# A nanobody interface with a DUF1543 domain-containing protein

The starting design was a 126-residue nanobody (VHH) set against a helical patch and neighboring loops of its target, a DUF1543 domain-containing protein from Bacteroidia. All structures and binding outcomes described here were computational estimates, and none was measured.

Target sequence: MKALYAVLLGGKIRENNLMEDHQLVFVVADNELDARKLAKLKWPEATSIHVDGTQILTSIDGYQISLTKELDIQDKTIIDNQFSK

Starting nanobody: QVQLQESGGGLVQAGGSLRLSCAASGGTDSIKIMAWFRQAPGKAREFAAGIIVAVSDTDYEDSVKGRFTISRDNAKNTMYLQMNSLKPEDTAVYYCAAALIYNQSRRVRPSFYDYWGKGTQVTVSS

Numbering runs sequentially along each chain and follows no antibody scheme. Residues belong to the binder unless marked as the target's.

On the helical patch, K32 of CDR1 lay against target L41, V55 of CDR2 against target D34, K37 and L38, and Y102 of CDR3 against target L38, L41 and K42. In CDR2, D57 formed a salt bridge with target K2, while T58 and D59 engaged target K69. CDR3 also followed the target loop from L71 to D75, using Q104, R106, V108 and R109.

## The helical patch and the CDR2 edge

Round 1 combined Y102W and Q104M, which likely disfavored complex formation. Tryptophan covered the same target residues as tyrosine, so the larger ring reached no new partner. Methionine lost the contact that Q104 had made with target D75, although S105 gained a hydrogen bond to that aspartate. Either mutation could have been responsible, and the starting design remained the parent, meaning the best design so far.

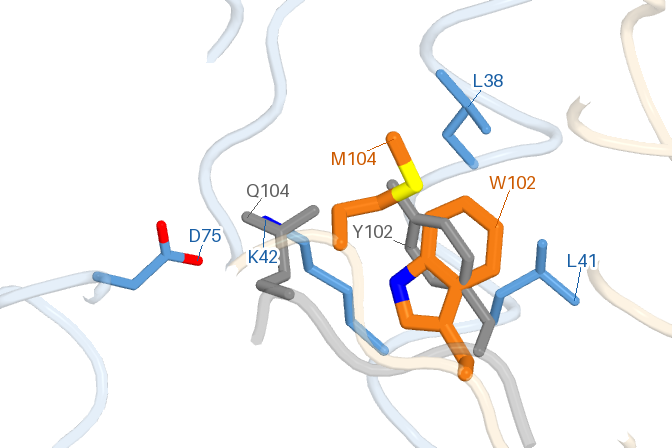
Y102W and Q104M beside target L38, L41, K42 and D75, with old side chains in gray, new ones in orange and target residues in blue. These views use one predicted model apiece and draw its polar contacts as dashes; a bond that most other predictions lack is treated as absent in the text.

Round 2 assessed the D57L/R107G variant, which was predicted to bind far less strongly than the parent. Leucine could not keep the salt bridge to target K2, and glycine may have loosened CDR3, where R107 had only grazed target L71. The variant could not be placed reliably on the target, so these explanations were inferences from the parent.

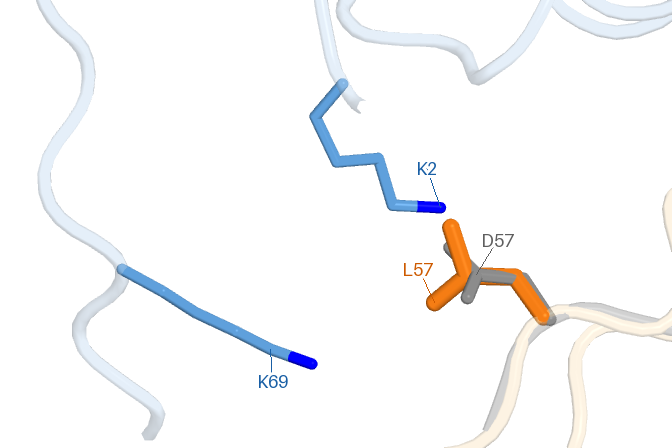
D57L superimposed on the parent's pose, with target K2 and K69.

In round 3, the A54S/D57E/R106K/R107E mutant was expected to bind much less avidly than the parent. A54 had lightly touched target K37 and L41, and R106 had rested on target I73. D57E and R106K preserved charge but altered reach, whereas R107E reversed a charge beside an acidic target loop. Repulsion was plausible, but no dependable pose emerged to confirm it.

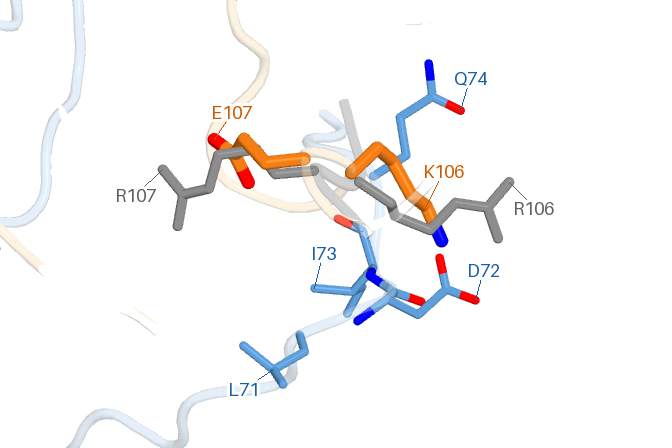
R106K and R107E overlaid on the parent's pose, beside target L71, D72, I73 and Q74.

Round 4 introduced V55A and Q104R, and the modelled binder now engaged the target far less readily. Alanine lacked the branched side chain that had fitted against target D34, K37 and L38. Arginine might in principle have paired with target D75, but the binding arrangement was uncertain, and any such benefit did not rescue the pair.

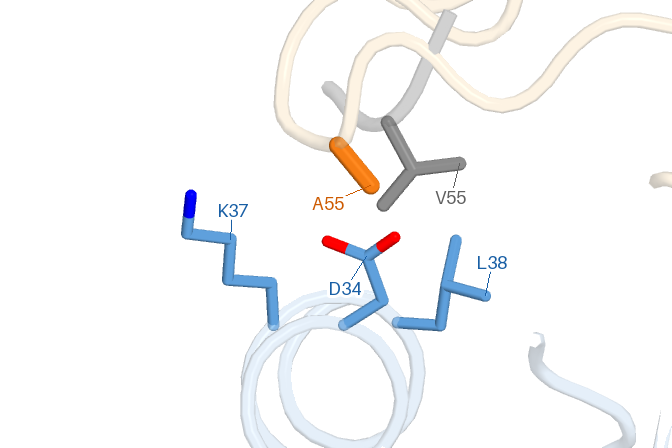
V55A with target D34, K37 and L38.

In round 5, D57R with Y102L likely hindered complex formation. D57 had sat near the like-charged target D30, a strain that arginine could relieve only by facing target K2 with another positive charge. Leucine also removed the broad aromatic surface from the helical patch. The new contacts could not be established.

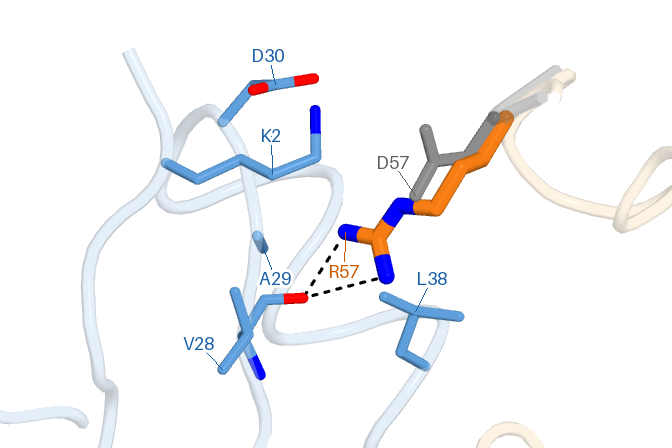
D57R among target K2, V28, A29, D30 and L38.

Round 6 examined V55I with Y102L, and predicted binding was weaker than the parent's. Both positions stayed hydrophobic, yet no well-defined complex resulted. Since V55 and Y102 had both leaned on target L38, this patch may have required a particular shape as well as nonpolar surface.

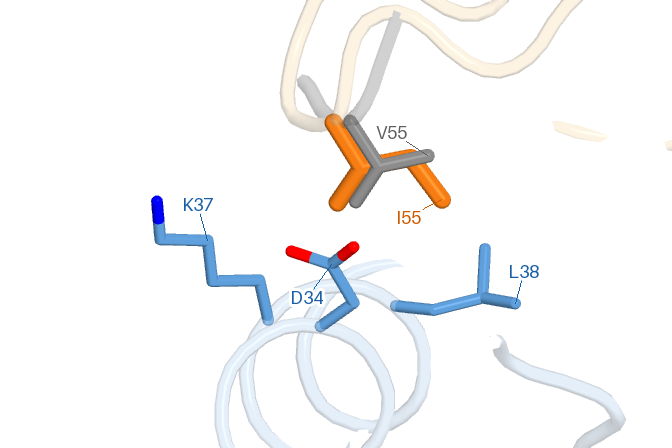
V55I beside target D34, K37 and L38.

The round 7 mutant, D57S/D59N/Y102I/S105L, was expected to bind far less avidly than the parent. It neutralized the aspartates that had paired with target K2 and K69, removed the ring at 102, and enlarged a serine that had skimmed target I73 and Q74. With four mutations and no trustworthy pose, the loss could not be apportioned.

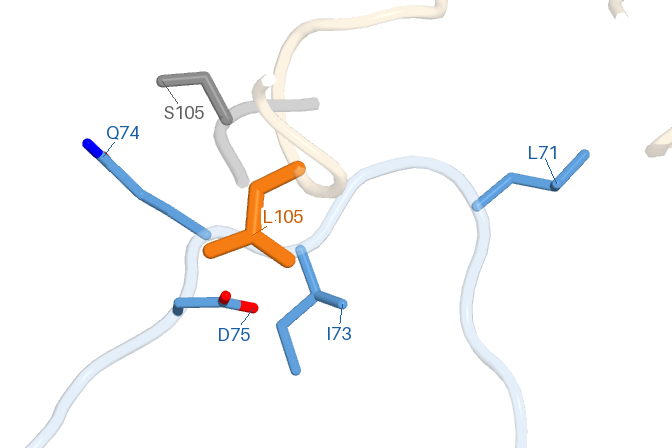
S105L placed on the parent's pose, with target L71, I73, Q74 and D75.

With D57Y and S105H in round 8, the binder was predicted to associate less readily. Tyrosine offered no negative charge for target K2, and histidine added bulk near target I73 and Q74. Where either ring would settle remained unclear.

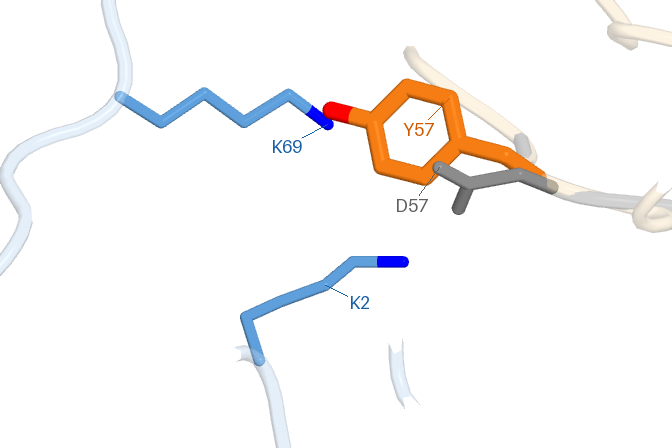
D57Y superimposed on the parent's pose, near target K2 and K69.

Round 9 paired V55A with D59Y, which likely impaired complex formation severely. D59 had formed a salt bridge with target K69 and rested on target L71, and tyrosine could not have supplied the charge. No convincing pose was found. Both variants containing V55A fell far behind, suggesting that valine's packing mattered, although that mutation was never tested alone.

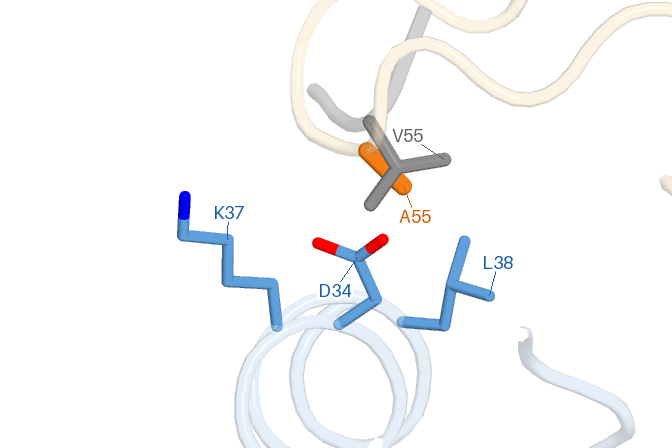
V55A facing target D34, K37 and L38.

Round 10 evaluated the D57S/D59S variant, whose computed binding was weaker than the parent's. Short, neutral serines could not reproduce the salt bridges to target K2 and K69. The variant's placement was uncertain, but because only these aspartates changed, it gave the most direct evidence that at least one was useful.

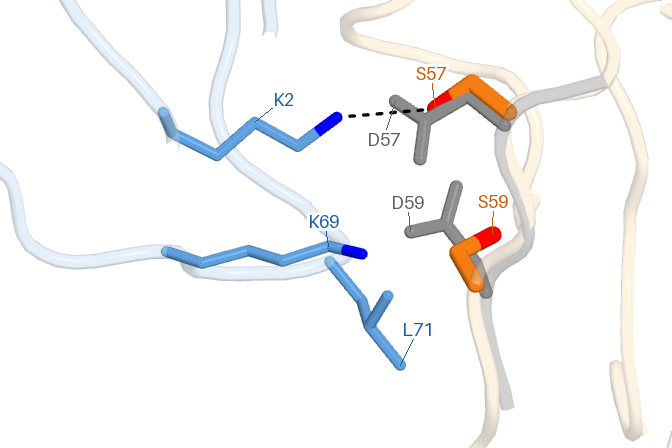
D57S and D59S with target K2, K69 and L71.

In round 11, the I52K/Y102D mutant was expected to hold the target much less avidly than the parent. I52 of CDR2 had brushed target L38, and Y102 had covered both target L38 and L41. Charged groups are costly to bury against leucines, which may explain the result, though the new geometry was unresolved.

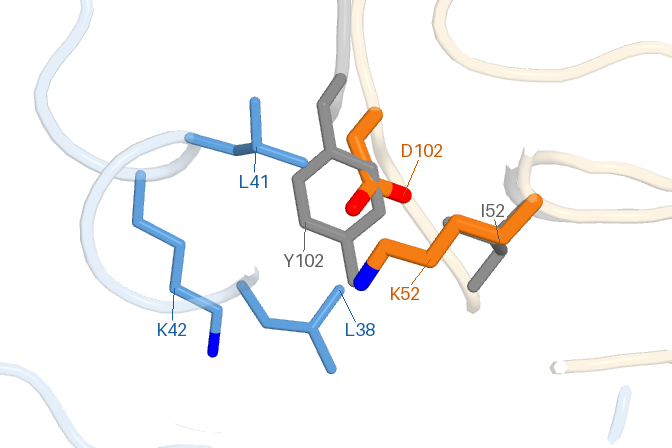
I52K and Y102D overlaid on the parent's pose, with target L38, L41 and K42.

## CDR3 and the target loop

Round 12 introduced R106Q and V108I, and the binder was now predicted to bind more readily. Q106 gave up arginine's packing on target I73 and only grazed target Q74. I108 kept valine's contacts with target L71 and D72 while offering one more carbon. Between them, the unchanged R107 gained hydrogen bonds to the backbone of target E70 and L71, suggesting that the loop had seated more closely. This double mutant became the parent.

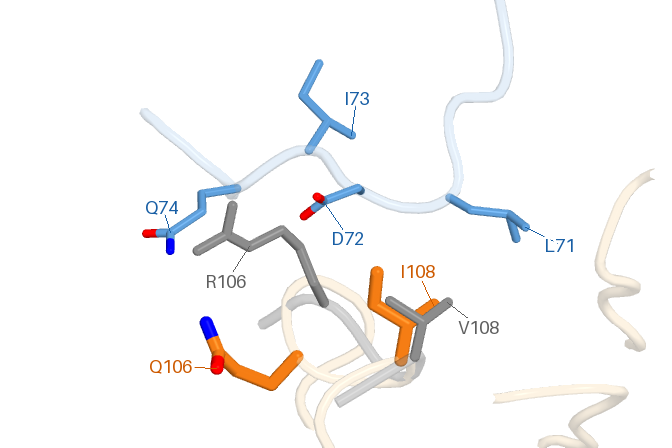
R106Q and V108I along target L71, D72, I73 and Q74.

In round 13, T58Y and R109G likely worked against complex formation. Y58 lost the backbone hydrogen bond to target K69, and G109 lost the salt bridge to target D72. Both hydrogen bonds from R107 also disappeared, so the disturbance extended beyond the mutated sites. D57 no longer lay close to target D30, but that relief was apparently insufficient.

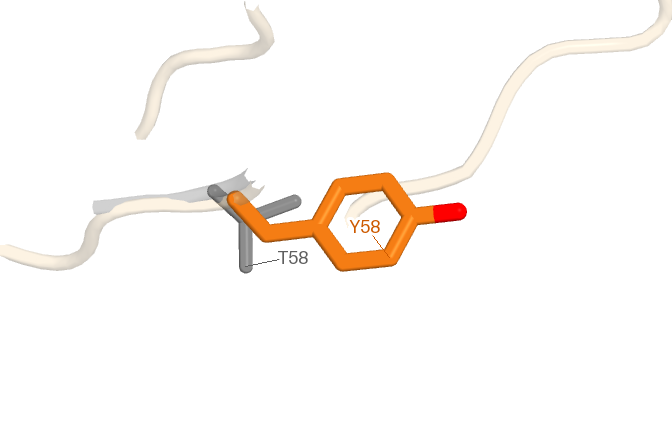
T58Y, with no target residue near enough to be drawn.

Round 14 assessed Q106S with I108V, a variant predicted to bind less strongly than the parent. S106 made no persistent contact, while the restored valine still touched target L71 and D72. S105 gained a hydrogen bond to the backbone of target D75, but T58 and R107 lost their hydrogen bonds, and R107 approached the like-charged target K69. This was consistent with isoleucine helping to seat the loop, although position 106 had again changed alongside it.

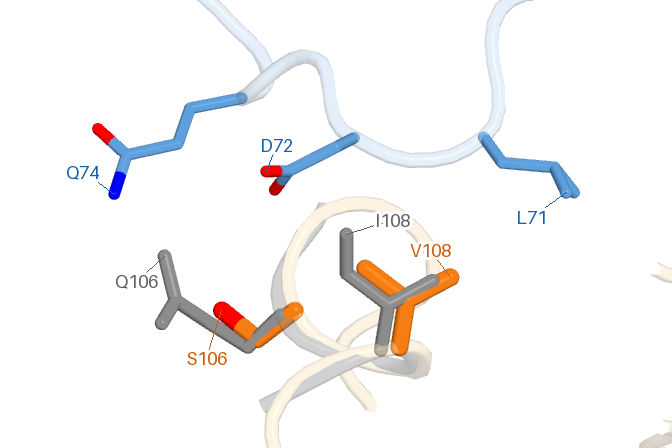
Q106S and I108V beside target L71, D72 and Q74.

## The rim of the helical patch and the loop contacts

The K32R/Q104W mutant of round 15 was expected to bind more avidly than the parent. R32 lay against target L41 as lysine had. Position 104 had no lasting target contact in this parent and gained none as tryptophan, while D59 lost its packing on target L71. The contacts did not explain the improvement. Both mutations were carried forward.

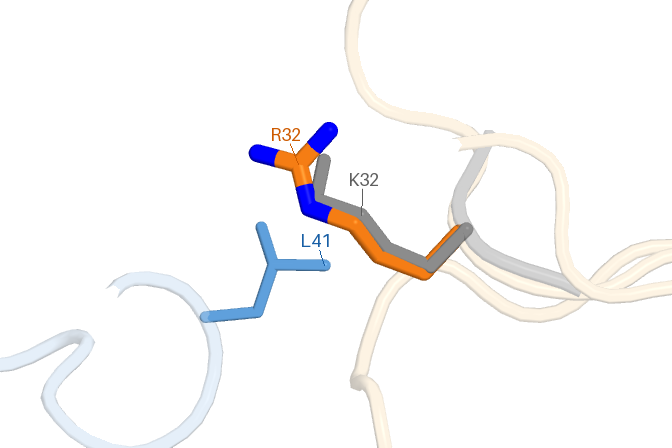
K32R next to target L41.

Round 16 added I52V, S56G, I101R and R107K, after which the modelled binder engaged the target more readily. V52 remained at the fringe of target L38, and positions 56 in CDR2 and 101 in CDR3 had no stable target contact before or after. K107 kept the hydrogen bond to the backbone of target L71 but lost arginine's packing there and its bond to target E70. Meanwhile, D59 regained contact with target L71. The benefit may have been indirect, through loop shape or overall charge, and all four mutations passed into the new parent.

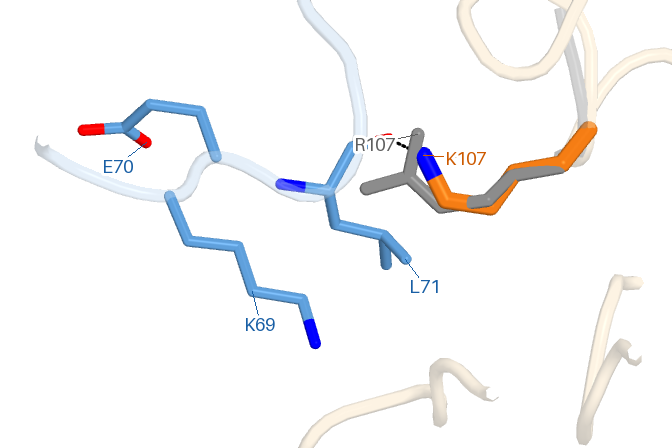
R107K with target K69, E70 and L71.

In round 17, A54V, G56D, I108T and R109K together likely disfavored complex formation. V54 gained packing on target L41, and D56 found no steady partner. T108 stayed on target L71 and exchanged packing on target D72 for a hydrogen bond. K109 lost the salt bridge to target D72 and merely brushed target Q74. That loss, or the smaller nonpolar surface at 108, may have outweighed the new contacts, and the parent was retained.

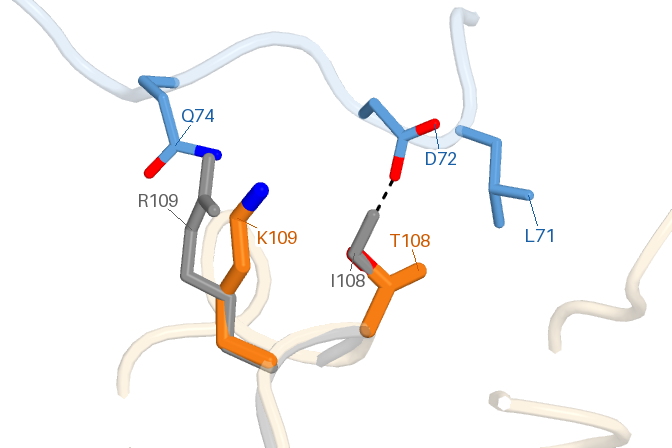
I108T and R109K near target L71, D72 and Q74.

## The whole interface

The best design was the round 16 variant, carrying K32R, I52V, S56G, I101R, Q104W, R106Q, R107K and V108I. It was predicted to bind far better than the starting design, and its interface was modelled with moderate confidence.

Final nanobody: QVQLQESGGGLVQAGGSLRLSCAASGGTDSIRIMAWFRQAPGKAREFAAGIVVAVGDTDYEDSVKGRFTISRDNAKNTMYLQMNSLKPEDTAVYYCAAALRYNWSQKIRPSFYDYWGKGTQVTVSS

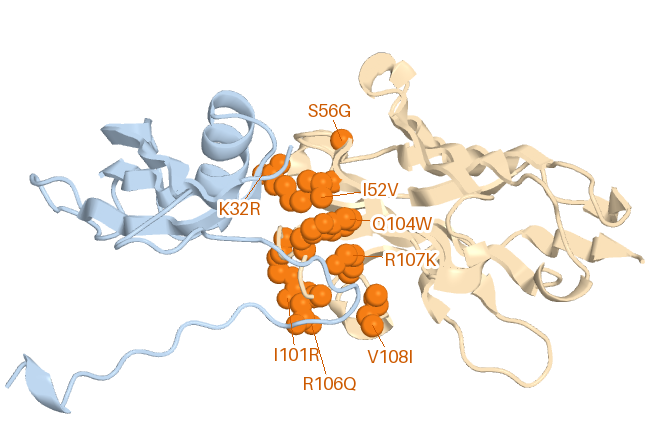
The final complex, with the target in pale blue, the binder in pale orange and side chains that differ from the start as orange spheres.

The original helical contacts and salt bridges persisted in this design. Framework residue F47 joined D59 and I108 around target L71. Further along the loop, S105 formed hydrogen bonds with target Q74 and D75, and Q106 with target Q74.

On the helical patch, the predictions favored a compact branched valine at 55 and a tyrosine at 102, with the long side chain of R32 beside target L41. In CDR2 they favored aspartates at 57 and 59 for target K2 and K69, with the T58 backbone hydrogen bond intact. Along the target loop, they favored glutamine at 106 together with isoleucine at 108, a basic residue at 107 bonded to the target backbone, and arginine at 109 for target D72.

Variants fared worse when they replaced V55, Y102, R109 or either aspartate, even conservatively, and much worse when they put charges at 52 and 102 beside the target's leucines. Because every round combined mutations, these predicted preferences applied most securely to the combinations tested.